The target is the protein-export protein SecB from Kangiellaceae.

Target sequence: MAEQDQNIGNNSEQKVDTPEGAQLQIQTVYAKDVSFEAPNSPEIFLEQYKPSIDVNLNNKVKDLDNNSYEVELQVTITAKNGEKTAYITEVKYGGVFGIKGLEDEVRNRMLRTFCCEQLLPYVREAISETIARGGFPRFTLQPINFNALYEQAMQQAQQQQAGQGEANA

Starting minibinder sequence: SKKLEDMSKKELIKAIFDRYDKLEPYGPAAVEIATDMLSLLQPGKRSEKIRGLERRLRAHGIDPEKFIKEMDNMV

Predicted structure:
């Protein structure tokens, strides 16, 4: 670690420094789960491969101490060739993000959007690599618009609040 | 459209989050640019923070006038 004042101004002469403005950094990125199942190999390889692909995405945020947060991004890909499952792969990555100087609403949005986007390339690469190791054609996860997903979730929460208020009136 | 200097806090949040999908989406450049954009929400002279953002954008080969004009158009 170089100077502590580059991360947080908390030690020695830098202790008198108070951070001004927003601070955002990626501290570490790591795989938490990489799994692959191909329940119908080798027989599936004898069939013409025309898969239907289902993508399921989930993210979670965990508050750590000292303005640090773990963001998890989990993506599950299920490929079906006709009625048979060709493969199921699940990739979960975590990242620890330092976020300081933001109000809770803005910080929470950053965690669910921008921080998830920083994990996505790692998840995308792991998915492609794992599927290829299974002997299946390369699959590249499409771009994900996390900002749109966040806005949809916030709209759903507002609609639920409005419905609750209407029922009480 | 509205200039960044003149936006309310709510307008600025919208402009920032609608704009970041045009950052280089992966890598240290995106984090640096995002940090400079988020600093616009903090106390202090916003014009100086905008100039800092412009410097960052130029350092990464991004046209600051075009980038910021797109943010102005978010509101």
């Amino acid at each position: 670690m170089a100077e502590q004042d580059q991360n947080i101004g908390n030690n020695s002469e830098q202790k008198v420094d108070t951070p001004e403005g927003a601070q955002l950094q990626i501290q570490t990125v790591y795989a938490k789960d990489v799994s692959f199942e191909a329940p119908n190999s080798p027989e599936i390889f004898l069939e013409q491969y025309k898969p239907s692909i289902d993508v399921n995405l989930n993210n979670k945020v965990k508050d750590l101490d000292n303005n640090s947060y773990e963001v998890e991004l989990q993506v599950t890909i299920t490929a079906k060739n006709g009625e048979k499952t060709a493969y199921i792969t699940e990739v979960k990555y975590g990242g620890v993000f330092g976020i300081k100087g933001l109000e809770d609403e803005v910080r929470n949005r950053m965690l669910r959007t921008f921080c998830c986007e920083q994990l996505l390339p790692y998840v995308r690469e792991a998915i492609s690599e794992t599927i290829a190791r299974g002997g299946f054609p390369r699959f590249t996860l499409q771009p994900i618009n996390f900002n749109a997903l966040y806005e949809q979730a916030m709209q759903q929460a507002q609609q639920q609040q409005a419905g609750q208020g209407e029922a009480n009136a | 459209s509205k200039k960044l200097e003149d936006m309310s806090k709510k307008e600025l949040i919208k402009a920032i989050f609608d704009r970041y999908d045009k950052l280089e989406p992966y890598g240290p450049a995106a984090v640096e640019i995002a940090t400079d954009m988020l600093s616009l929400l903090q106390p202090g002279k916003r014009s100086e923070k905008i100039r800092g953002l412009e410097r960052r954008l130029r350092a990464h080969g991004i046209d600051p006038e075009k980038f910021i004009k797109e943010m102005d158009n978010m509101v």

All structures and binding effects described here come from computation, not measurement.

## Variant 1: F17D

Applied to the starting design, the first template, F17D is predicted to strongly disfavor binding. In binder helix 1, F17 rests against target V106, R109 and M110, whereas the aspartate variant cannot be placed reliably. A short, charged side chain probably cannot replace the ring on this largely nonpolar patch. F17 stays.

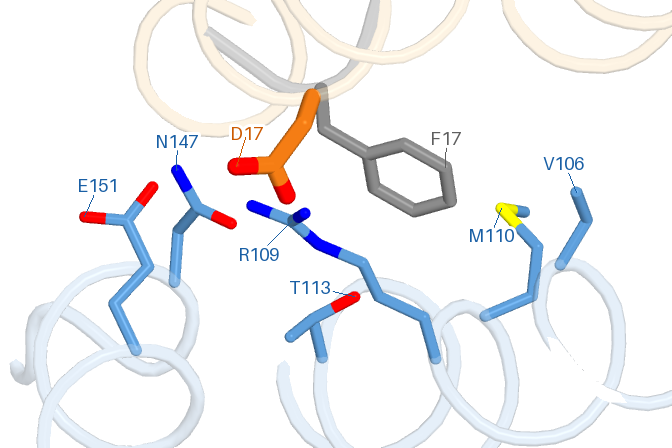
F17D laid onto the template's pose near target V106, R109 and M110, with the old side chain gray, the new one orange and target residues blue. Only one of the repeated predictions is pictured each time, with dashes for its possible hydrogen bonds; only those that persist from model to model count as bonds in the text.

## Variant 2: L41I

L41I in binder helix 2 is expected to leave affinity essentially intact. Both isomers contact target V106, suggesting that either aliphatic shape serves, although binder I13 loses its own contact with that valine. The template keeps L41.

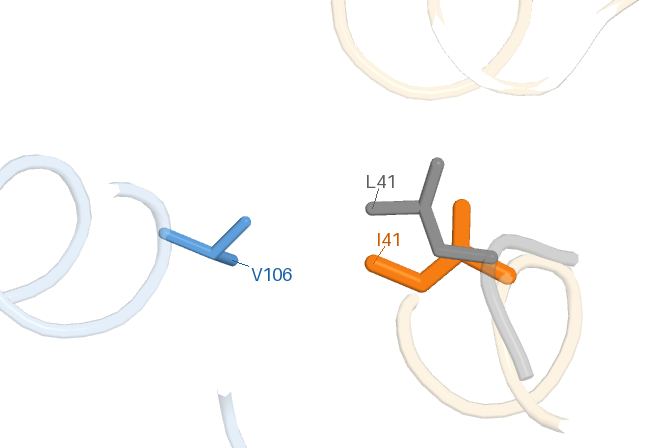
L41I beside target V106.

## Variant 3: L38K

The L38K form is modelled to grip the target far less tightly. L38, in binder helix 2, lies against target L102 and M110; with lysine, no dependable binding arrangement emerges. The likely cost is burying a charge among hydrophobic side chains. L38 is retained.

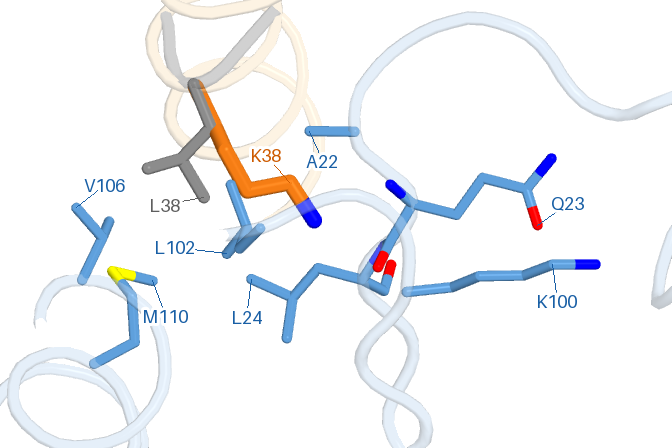
L38K overlaid on the template's pose, near target L102, V106 and M110.

## Variant 4: S39Q

With S39Q in place, predicted binding rises. Serine at this helix 2 position only grazes target A22, while glutamine packs against it and hydrogen-bonds to its backbone. The longer side chain appears to reach this target loop more fully. This variant becomes the template.

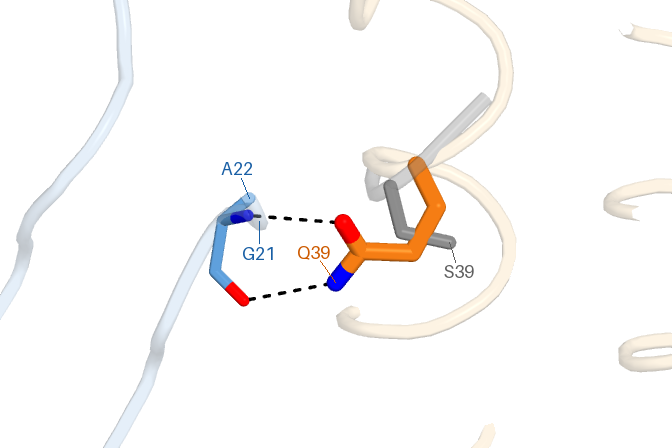
S39Q beside target G21 and A22.

## Variant 5: Y20L+A30S

Y20L+A30S yields a large predicted affinity gain. In binder helix 1, leucine contacts target M110 and F114, as tyrosine does; in helix 2, serine preserves alanine's contact with target F114. These unchanged partners do not explain the gain, and neither mutation can be credited separately. Both enter the template.

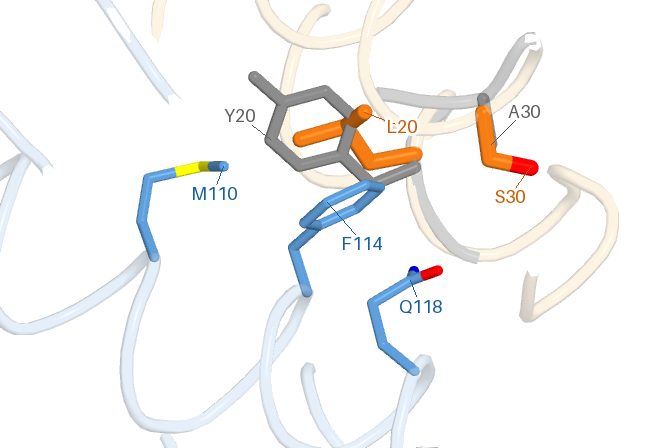
Y20L+A30S with target M110, F114 and Q118.

## Variant 6: V31Y

The V31Y variant is predicted to bind the target worse. In binder helix 2, valine sits against target L24, I26 and F114. Tyrosine keeps these neighbors and also reaches target Q25, F97 and Q118. Despite the wider contact, the ring may be too bulky for this site between strand and helix. V31 stays.

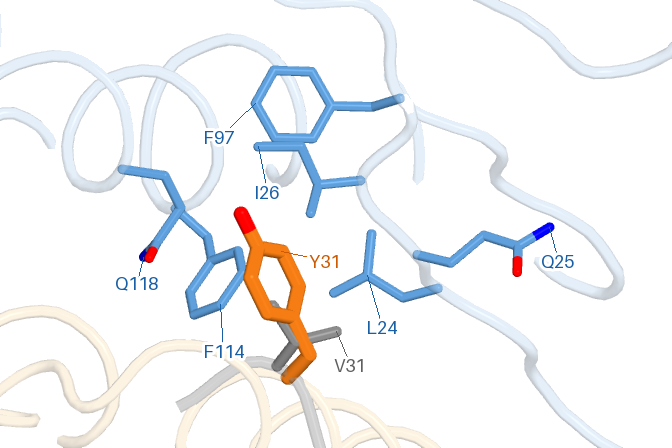
V31Y among target L24, Q25, I26, F97, F114 and Q118.

## Variant 7: Y26F

Applied to the template, Y26F is computed to be roughly binding-neutral. Tyrosine in this binder loop leans on target P121, while phenylalanine only brushes target Q118. Neither the hydroxyl nor the proline contact seems to matter much. The template is unchanged.

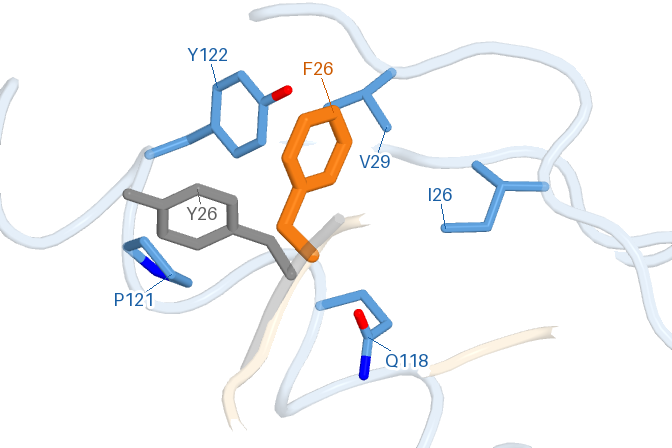
Y26F near target Q118, P121 and Y122.

## Variant 8: Q39S

Q39S in the binder is expected to lower affinity. Serine hydrogen-bonds to the backbone of target A22 in this model, but lacks glutamine's packing against target G21 and A22. Glutamine's advantage therefore seems to involve more than the hydrogen bond, and Q39 is kept.

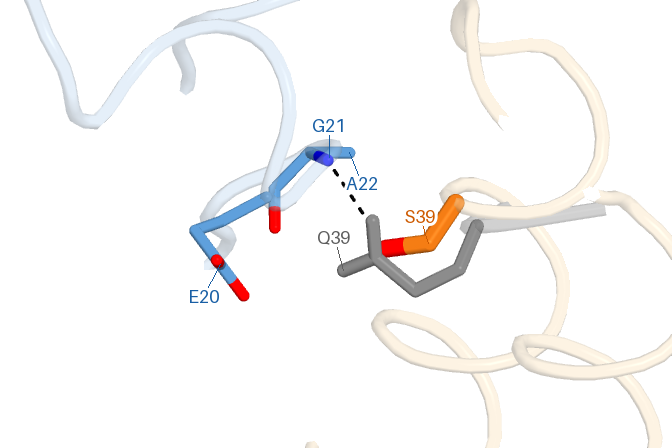
Q39S beside target E20, G21 and A22.

## Variant 9: K9N+L38Y

The K9N+L38Y form is predicted to hold the target much less tightly, and it adopts a different pose. In binder helix 1, the salt bridge from K9 to target E103 gives way to an asparagine that contacts target A22 and hydrogen-bonds to its backbone. Binder residue 38 leaves target L102 and M110, instead meeting F114 and E117 and hydrogen-bonding to T113 and N147. The lost charge pair, the larger side chain at 38, or both could be responsible. Neither mutation is kept.

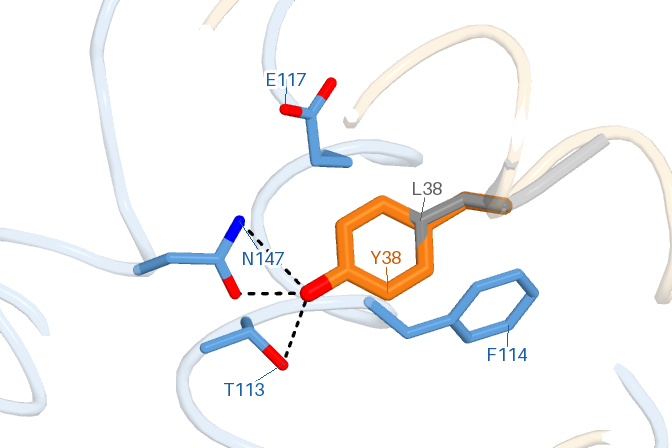
L38Y with the template binder laid onto the new pose, near target T113, F114, E117 and N147.

## Variant 10: F17M

With F17M in place, predicted binding falls. Methionine maintains contact with target R109 and M110 but loses V106. Hydrophobicity alone appears insufficient, perhaps because a slender chain covers less of the target helix than a ring does. F17 remains.

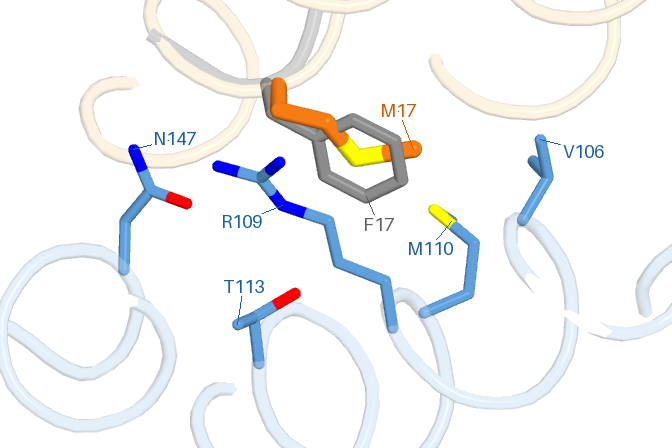
F17M facing target V106, R109 and M110.

## Variant 11: D18E

D18E gives about the same predicted affinity as the template. In binder helix 1, aspartate hydrogen-bonds to target N147 and lies near the like-charged target E151. Glutamate loses the bond and stays near that charge, suggesting that the bond contributes little overall. D18 is retained.

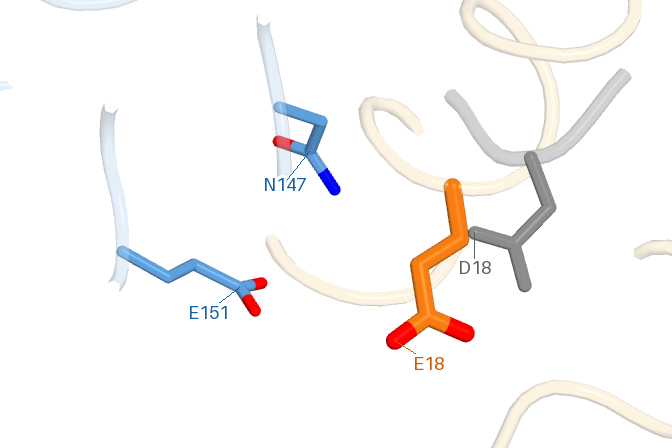
D18E near target N147 and E151.

## Variant 12: D21N

The D21N variant is modelled to bind the target better. Aspartate in binder helix 1 places a negative charge close to target E117. Asparagine removes that charge, preserves contact with target N147 and adds a hydrogen bond to target N145. Relief of repulsion and the new bond may both help. D21N joins the template.

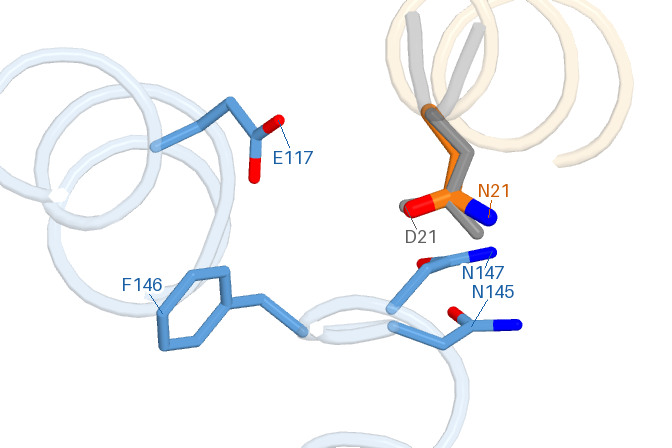
D21N with target E117, N145 and N147.

## Variant 13: V31F+Q39S

Applied to the template, V31F+Q39S is predicted to disfavor binding. Phenylalanine extends valine's contacts with target L24, I26 and F114 to Q25, F97 and Q118. Serine loses the hydrogen bond to target A22 and scarcely reaches that residue. Because Q39S alone is unfavorable in an earlier template, the effect of V31F is unresolved. Neither is carried forward.

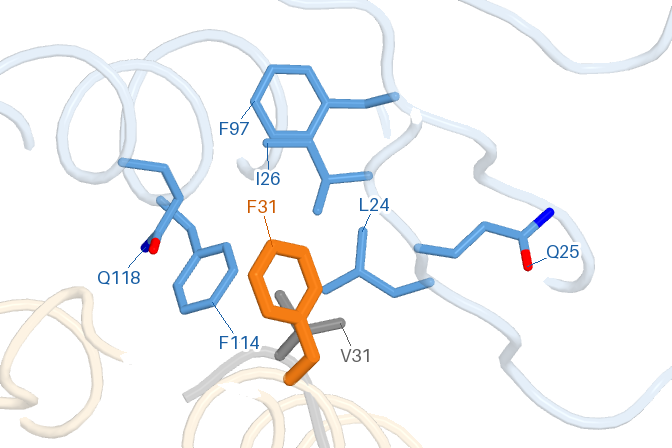
V31F among target L24, Q25, I26, F97, F114 and Q118.

## Variant 14: Q39I

Q39I in the binder is expected to reduce affinity. Isoleucine's side chain cannot hydrogen-bond to the backbone of target A22 and makes only glancing contact there. A new contact between binder P25 and target E117 apparently does not compensate. Q39 stays.

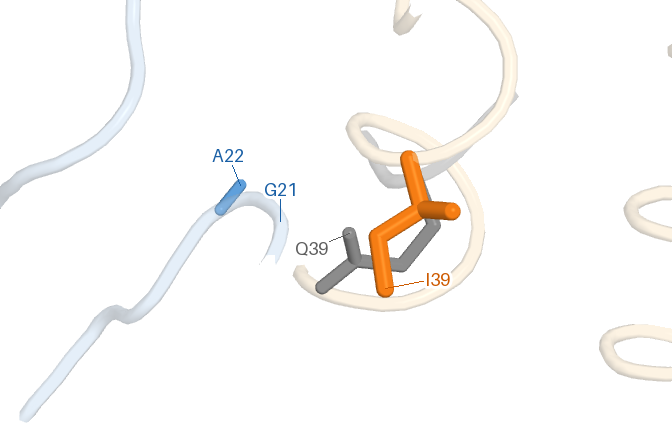
Q39I beside target G21 and A22.

## Variant 15: F17E

The F17E form is computed to grip the target far more weakly. It has no reliable pose to compare with phenylalanine's packing against target V106, R109 and M110. Glutamate is longer than aspartate yet also fares badly, pointing to the charge and the missing ring as likely causes. F17 is kept.

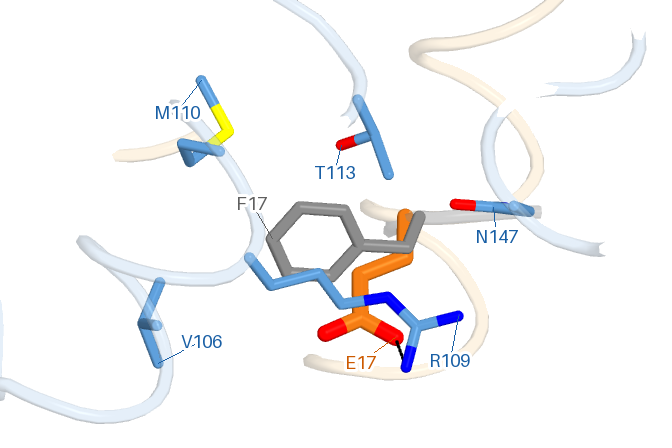
F17E overlaid on the template's pose, near target V106, R109 and M110.

## Final design and target preferences

The best design carries Y20L+D21N+A30S+S39Q. It is predicted to bind far better than the starting design, with a confidently modelled interface.

Final sequence: SKKLEDMSKKELIKAIFDRLNKLEPYGPASVEIATDMLQLLQPGKRSEKIRGLERRLRAHGIDPEKFIKEMDNMV

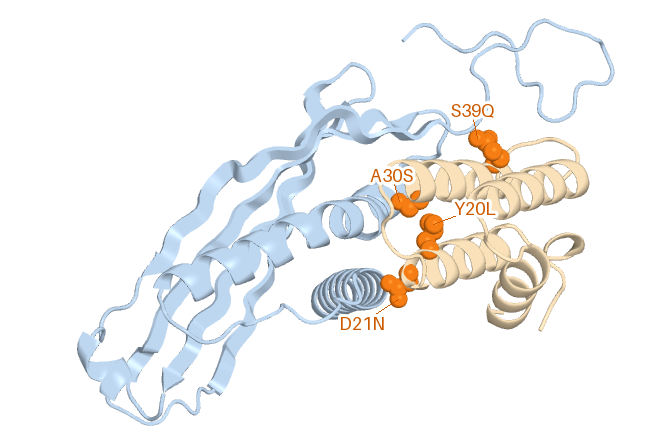
The final complex, with the target pale blue, the binder pale orange and the side chains of Y20L+D21N+A30S+S39Q as orange spheres.

The predictions favor a hydrophobic center, with an aromatic ring at binder position 17 against target V106, R109 and M110, and leucine at 38 against target L102 and M110. Binder I13 and L41 also cover target V106, with isoleucine tolerated at 41. Binder L20, S30, V31 and A34 surround target F114 with small or aliphatic side chains. L20 and S30 are favored as a pair, and S30 also hydrogen-bonds to target Q118 in the final model.

Around this center, the predictions favor neutral amides: asparagine at binder position 21 for target N145, and glutamine at 39 for the backbone of target A22. Binder K9 pairs with target E103, and binder Q42 hydrogen-bonds to the backbone of target G101, although neither contribution is isolated. The changes to avoid are acids or methionine at binder position 17, lysine at 38, tyrosine at 31, aspartate at 21, serine or isoleucine at 39, and the K9N+L38Y combination.